# Side-chain changes in a minibinder against Nocardia RNA polymerase subunit beta

The target is DNA-directed RNA polymerase subunit beta from Nocardia, possibly a single domain of it. Its site spans helices, strands and loops, where hydrophobic side chains and exposed backbone lie among several arginines.

Target sequence: MEYVPFGDTPYTRCLYYRQVCNLPASIDPPELGRIVIRADNVWALMMPSALGLAVKKDLQRCRTHEAGDGAGPIISHVRSGRWSFLIQPDLPDDTALFAEMFRLDVSVVRTGATIALPSPTDRGELFRRWIQPPRSDFRPSGSIVIESIRACAGHSGWLRTPTGPAR

Starting minibinder, 77 residues: MKLSKEEIKKIIEELIESEADIMSFVAGKHRDNVPEFISLLKEVVDKMGTKRAKAHKKRVADYLEDNGEDELLKLLL

The two are predicted to dock like this:
């Protein structure tokens, strides 16, 4: 297998995303060097960073039972304070599910929407960056991330400190 | 094949009431109308004035900013 570096230009980074990560990345618009994917075979769950941190830790703990890298790729959007988890597109088209996520301040990014990936030309400290960069084509099941969101949000303000039945 | 302004406003109201993801719906079904949907979202939210409507606007604004949709964000703000 030929080595493909992470890349320090929009073109070489896009190549890494496509060849190593199996992300359908393109540069659009070219003059900004912005790297985007059109959600289709990759979706995203976007959530507040505090919830994202809890979910990341939860997924990493549970991943000892799986072949993959626990939480998968995670993008930080510093200006909005939100994290994007890249997921498999396996969520049902379920209105109740999407309403539940909306109430938890979680956005479900599905087919047709744009997902921006970190690009070397993303300048400034308020731009998107990797919390957990992709090192392979692994992405967690969307259903698994949803279950983690539910568990972590149920402990609102008590991250990983259960309140019952013992407490 | 263009939706009227009033049809778009009605769709936006229905999406807000059902707590549906506006950007996911519009991008998938009305891709050519995304800018018009965004500009009318502001008008609908201002008219409705509810916490739910305002939350939807904020969610769309956060999505647009996070994903580099700068021109669309200008239409919303």

All structures and binding effects here are computed, not measured. Each mutant is made from the best design so far and compared with it.

## Asn67Trp

Binder Asn67, in helix 4, rests against target Thr114 and Ile115 and hydrogen-bonds to the Ala116 backbone. Does Asn67Trp give better predicted affinity than the starting design has?

Result: No, poorer predicted affinity. Tryptophan reaches a wider patch, including target Met46, His77 and Val109, but the backbone bond disappears, and binder Glu19 and Ser24 lose contacts. Its bulk may shift the whole binder. Asn67 stays.

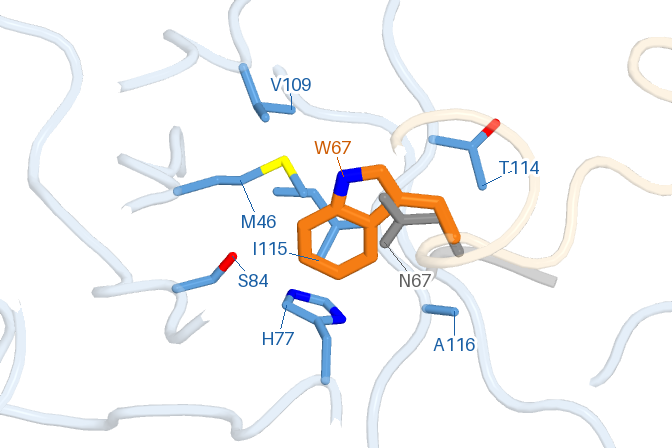
Asn67Trp, with the old side chain gray, the new one orange, and target residues including Met46, His77 and Ala116 blue. These views use one predicted model apiece and draw its polar contacts as dashes; the text follows the consensus of the predictions, so the two can differ.

## Asp66Asn

Binder Asp66, in helix 4, lies against target Met46 and His77, hydrogen-bonds to Ser80, and bonds through its backbone to His77 and Arg128. Is Asp66Asn predicted to be beneficial, detrimental or neutral?

Result: Detrimental. Asparagine makes the same contacts, so the likely cost is the loss of negative charge near the target's arginines. Asp66 stays.

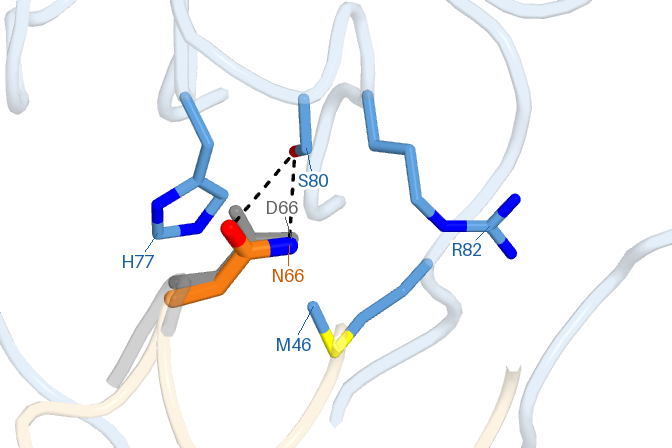
Asp66Asn beside target Met46, His77, Ser80 and Arg82.

## Asp21Ser

Binder Asp21, in a loop, only grazes target Ser107 and Val108. Does Asp21Ser leave predicted binding intact?

Result: Yes, essentially untouched. Serine finds no lasting partner, and binder Ser24 loses its hydrogen bond to target Arg110, apparently at little cost. The change is not kept.

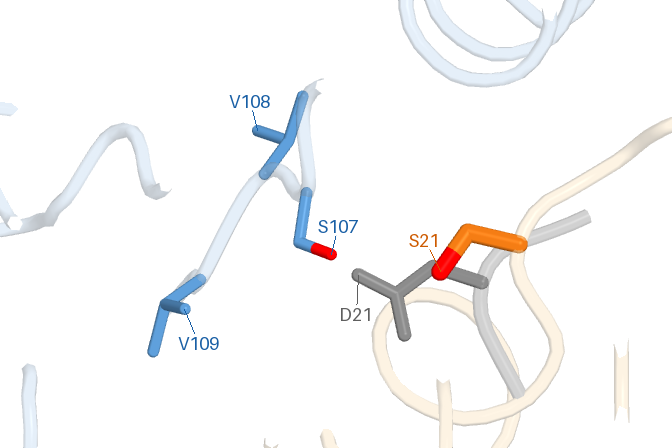
Asp21Ser beside target Ser107, Val108 and Val109.

## Asp70Leu

Binder Asp70, in helix 5, forms a salt bridge with target Arg34. In which direction does Asp70Leu push predicted binding?

Result: Nowhere; it stays about level. Leucine makes no stable contact, while binder Asp62 and Asp66 gain salt bridges to target Arg79, which may offset the loss. Asp70 stays.

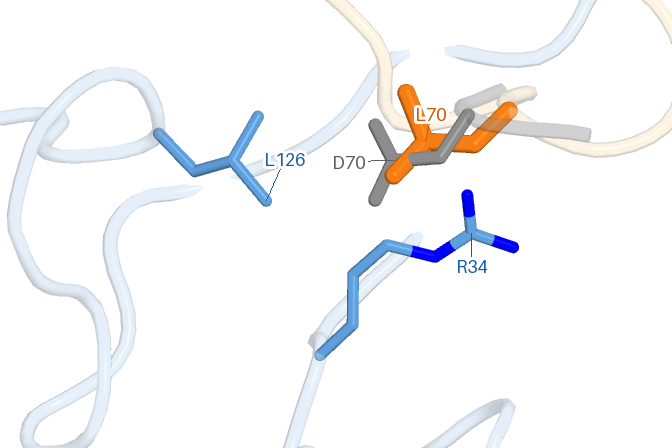
Asp70Leu with target Arg34 and Leu126.

## Gly68Glu

Binder Gly68, in the loop after helix 4, hydrogen-bonds through its backbone to target Arg34. Does Gly68Glu give better predicted affinity than the best design so far has?

Result: No, poorer predicted affinity. Glutamate forms salt bridges with target Arg34 and Arg128, but loses the backbone bond and approaches the negative Asp122. The loop may need glycine's small size or flexibility. Gly68 stays.

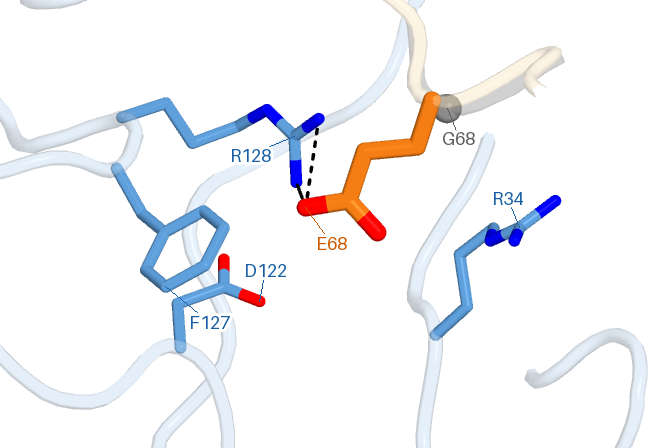
Gly68Glu among target Arg34, Asp122, Phe127 and Arg128.

## Asp21Asn

The binder's loop residue Asp21 has only glancing contact with target Ser107 and Val108. Which label fits the prediction for Asp21Asn: beneficial, detrimental or neutral?

Result: Neutral. Asparagine meets target Phe98 and bonds to the Val108 backbone, without a net gain. Together with the serine mutant, this suggests a tolerant position. Asp21 stays.

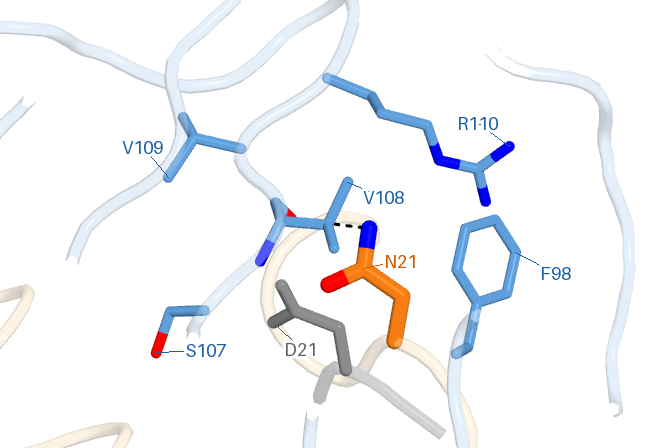
Asp21Asn near target Phe98, Ser107 and Val108.

## Glu69Thr

Binder Glu69, in a loop, hydrogen-bonds to target Thr114. Does modelled binding survive Glu69Thr?

Result: Yes, essentially unchanged. Threonine loses that bond and only brushes target Arg34, and binder Asp70 loses its salt bridge to the same arginine. Both interactions seem dispensable. The change is not kept.

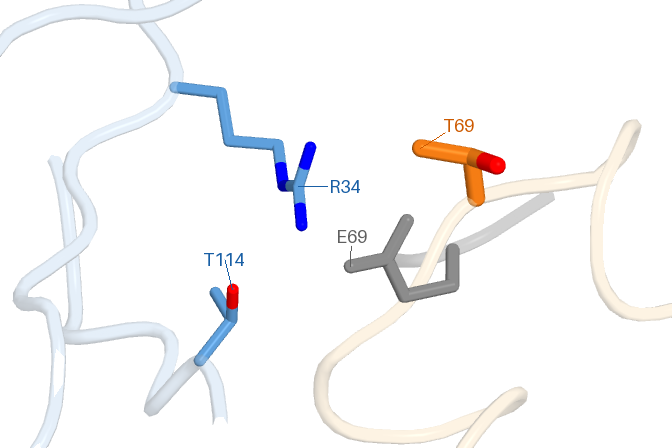
Glu69Thr with target Arg34 and Thr114.

## Asp66Gln

Binder Asp66 sits against target Met46 and His77, with hydrogen bonds to His77, Ser80 and Arg128. Which way does Asp66Gln move predicted binding?

Result: Downward, by a large margin. Glutamine additionally presses against target Ser80 and Arg82, but the backbone bond to His77 is gone. Like asparagine it lacks the charge, and its extra length probably worsens the fit. Asp66 stays.

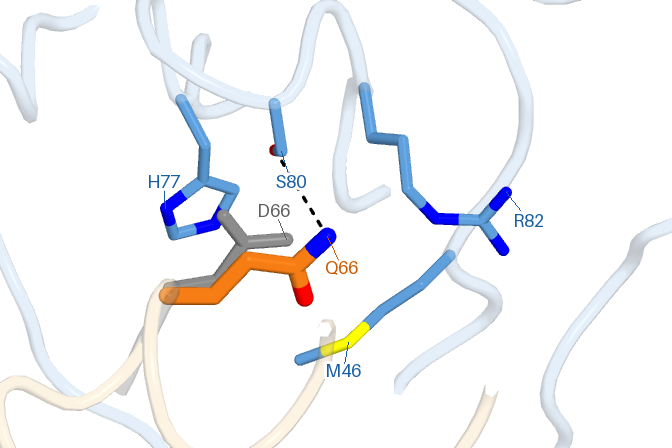
Asp66Gln beside target Met46, His77, Ser80 and Arg82.

## Asn67Thr

Binder Asn67 touches the target strand at Thr114 and Ile115 and bonds to the Ala116 backbone. Does Asn67Thr give better computed affinity than the best design so far has?

Result: No, about equal computed affinity. Threonine trades those contacts for one with target Met46. Since it loses the backbone bond without penalty, size seems the better explanation for tryptophan's result. Asn67 stays.

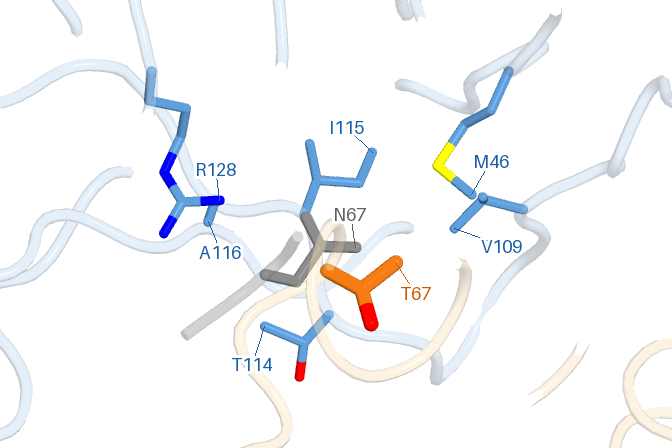
Asn67Thr near target Met46, Thr114, Ile115 and Ala116.

## Glu19Lys

Binder Glu19, in a loop, leans on target Ala99 and Phe102 and forms a salt bridge with Arg103. Is the charge reversal Glu19Lys predicted to be beneficial, detrimental or neutral?

Result: Neutral. Lysine lies along target Phe102 and Arg103 without the salt bridge, suggesting that charge matters little here. Glu19 stays.

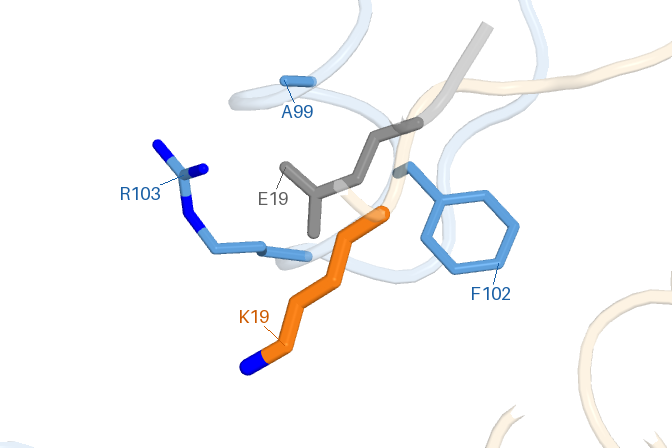
Glu19Lys with target Ala99, Phe102 and Arg103.

## Ala27Asn

Binder Ala27, in helix 2, touches target Gly112 and Ala113. Does Ala27Asn leave predicted binding intact?

Result: Yes, essentially untouched. Asparagine meets the same residues and forms no hydrogen bond with the target, so its amide appears to add little. The change is not kept.

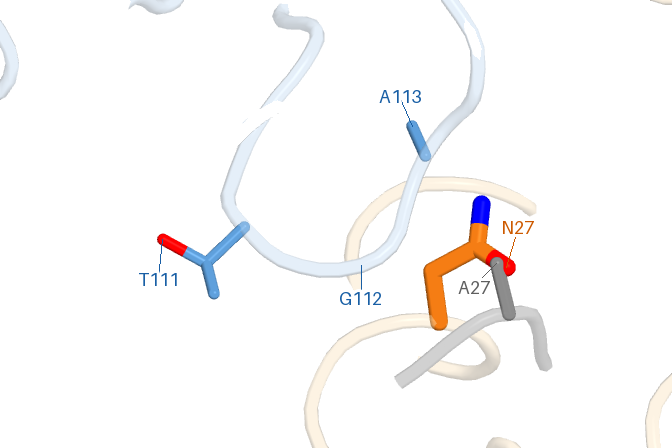
Ala27Asn beside target Thr111, Gly112 and Ala113.

## Ala20Ile

Binder Ala20, in a loop, has no consistent contact with the target. In which direction does Ala20Ile push predicted binding?

Result: Upward. Isoleucine reaches Thr95 in a target helix, although binder Glu19 loses touch with target Ala99. The larger hydrophobic side chain probably covers surface that alanine cannot reach. This mutant becomes the best design so far.

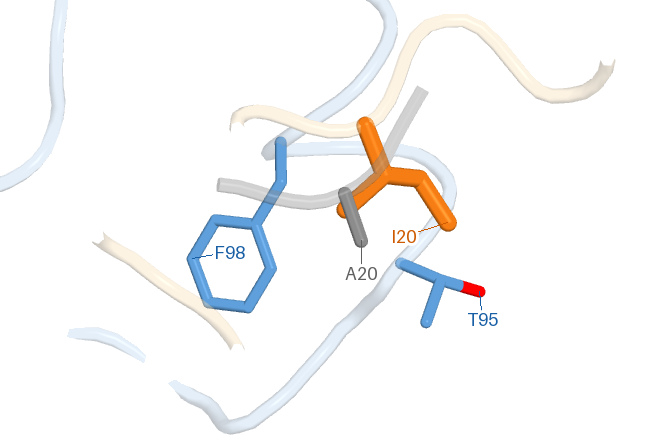
Ala20Ile with target Thr95 and Phe98.

## Ala55Lys

Binder Ala55, in helix 4, touches target Phe102 in the starting design but has no lasting partner in the current one. Does Ala55Lys give better predicted affinity than the best design so far has?

Result: Yes, better predicted affinity. Lysine lies against target Phe102 and forms a salt bridge with Asp105. A hydrocarbon stem with a positive tip plausibly suits this aromatic and acidic pair, outweighing binder Arg59's lost bonds to the backbone of target Phe102 and Val106. Lys55 is carried forward with Ile20.

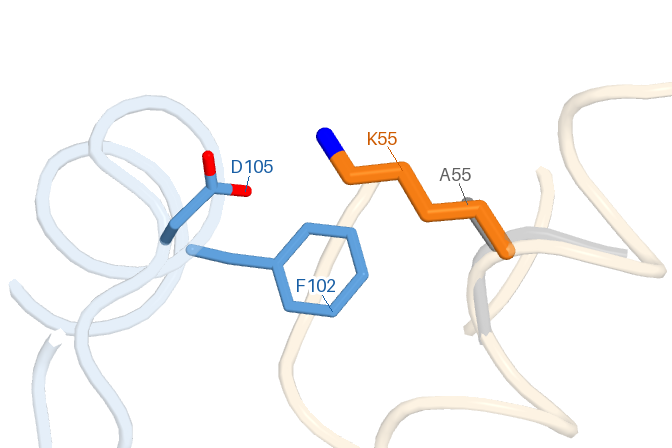
Ala55Lys with target Phe102 and Asp105.

## Gly68Arg

Binder Gly68 contacts target Arg34 through a backbone hydrogen bond. Which label fits the prediction for Gly68Arg: beneficial, detrimental or neutral?

Result: Detrimental, and strongly so. Arginine pairs with target Asp122 but crowds the positive Arg34 and Arg128. The backbone bond is lost, as is binder Asp66's bond to target His77. Since either charge hurts, the loop probably accommodates long side chains poorly, with repulsion adding to the cost here. Gly68 stays.

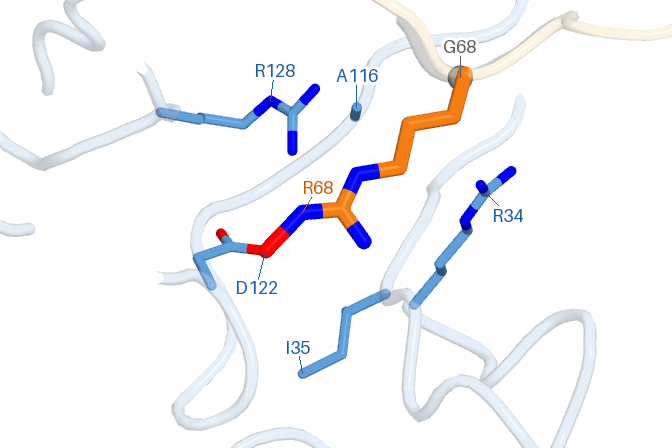
Gly68Arg among target Arg34, Ala116, Asp122 and Arg128.

## Tyr63Phe

Binder Tyr63, in helix 4, rests on target Val109 and hydrogen-bonds to the Thr114 backbone. Does modelled binding survive Tyr63Phe?

Result: Yes, essentially unchanged. Phenylalanine lacks the hydrogen bond but keeps target Val109 and adds Met46. The ring may matter more than the hydroxyl. Tyr63 stays.

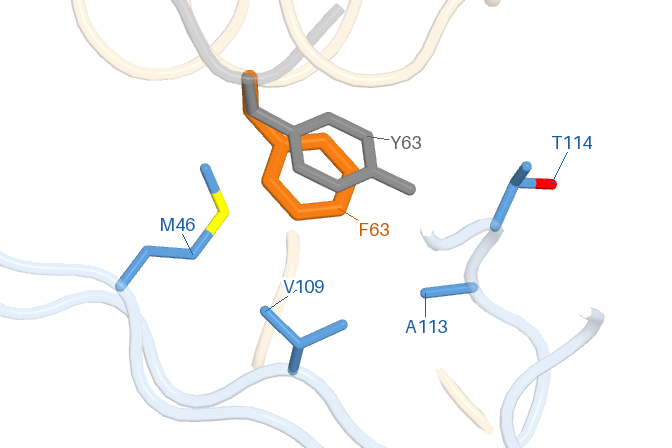
Tyr63Phe near target Met46, Val109 and Thr114.

## Ala27Tyr

In the best design so far, binder Ala27 touches only target Ala113. Which way does Ala27Tyr move predicted binding?

Result: Upward. Tyrosine spans target Gly112 and Ala113. Asparagine touches both without benefit, so the contacts alone do not explain the gain; a broad ring may cover these small strand residues more fully. Tyr27 is carried forward with Ile20 and Lys55.

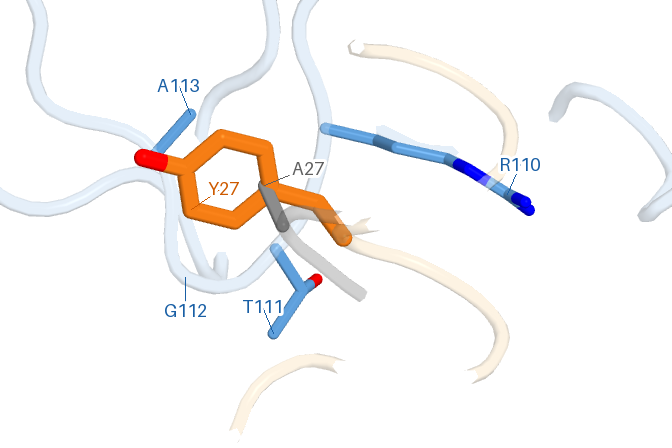
Ala27Tyr beside target Arg110, Thr111, Gly112 and Ala113.

## Tyr27Arg

Binder Tyr27 now lies across target Gly112 and Ala113. Does Tyr27Arg give better computed affinity than the best design so far has?

Result: No, about equal computed affinity. Arginine keeps both contacts and bonds to the Gly112 backbone, while polar contacts elsewhere disappear, including binder Lys29's salt bridge with target Asp93. Reach may count for more than aromatic character here. Tyr27 stays.

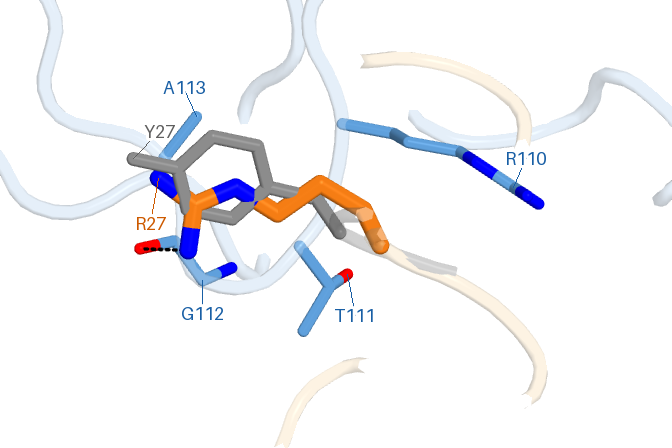
Tyr27Arg beside target Arg110, Thr111, Gly112 and Ala113.

## Asn67Thr alongside Ile20, Tyr27 and Lys55

Binder Asn67 still meets target Thr114, Ile115 and the Ala116 backbone. In this background, is Asn67Thr predicted to be beneficial, detrimental or neutral?

Result: Neutral. Threonine again switches to target Met46. Elsewhere, binder Phe25 gains a backbone bond to target Arg110 and binder Lys29 loses its salt bridge, among other shifts that appear to balance. Asn67 stays.

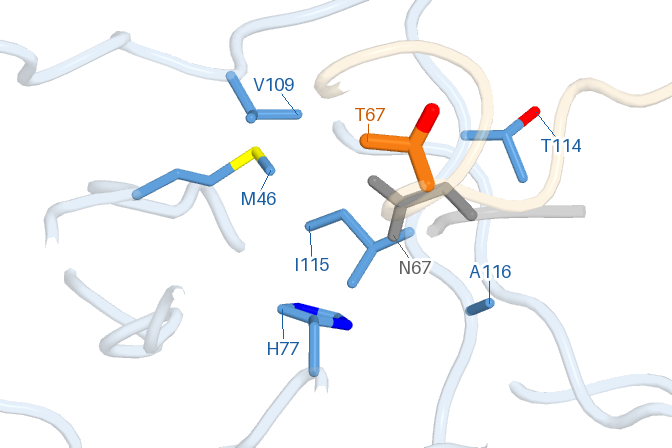
Asn67Thr near target Met46, His77, Thr114 and Ala116.

## The design with Ala20Ile, Ala27Tyr and Ala55Lys

The best design overall carries these three changes and is predicted to bind far better than the start, with a confidently modelled interface.

Final sequence: MKLSKEEIKKIIEELIESEIDIMSFVYGKHRDNVPEFISLLKEVVDKMGTKRAKKHKKRVADYLEDNGEDELLKLLL

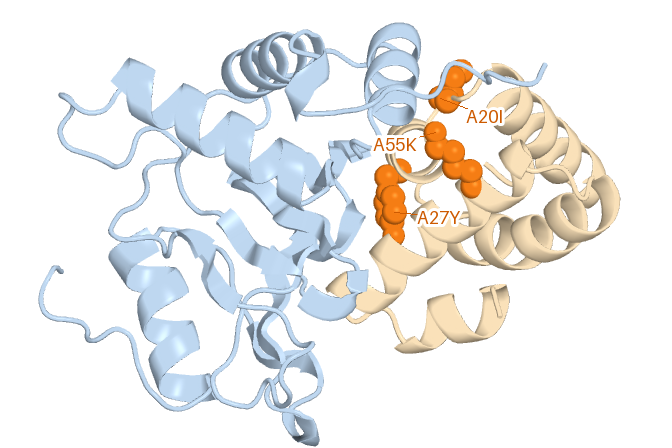
The whole final complex, with the target pale blue, the binder pale orange, and the side chains from Ala20Ile, Ala27Tyr and Ala55Lys as orange spheres.

## What this target wants from a binder

The predictions favor preserving the end of binder helix 4 and the loop after it. Position 66 calls for the short, negative aspartate, set against target Met46, His77 and Ser80 and near Arg79. Position 68 does best as glycine, with its backbone bonded to target Arg34. Between them, position 67 suits a compact side chain such as asparagine or threonine.

The predicted gains come from extending alanines that make little contact. They favor hydrophobic isoleucine at binder position 20 against target Thr95, a large side chain such as tyrosine or arginine at 27 over target Gly112 and Ala113, and lysine at 55 beside target Phe102 and Asp105. Either tyrosine or phenylalanine serves at binder position 63, and positions 19, 21, 69 and 70 tolerate the individual changes tried.

The predictions argue against neutral amides at binder position 66, especially glutamine, against tryptophan's bulk at 67, and against long charged side chains at 68, especially arginine. In this stretch, extra contacts with the target do not appear to make up for a poor fit.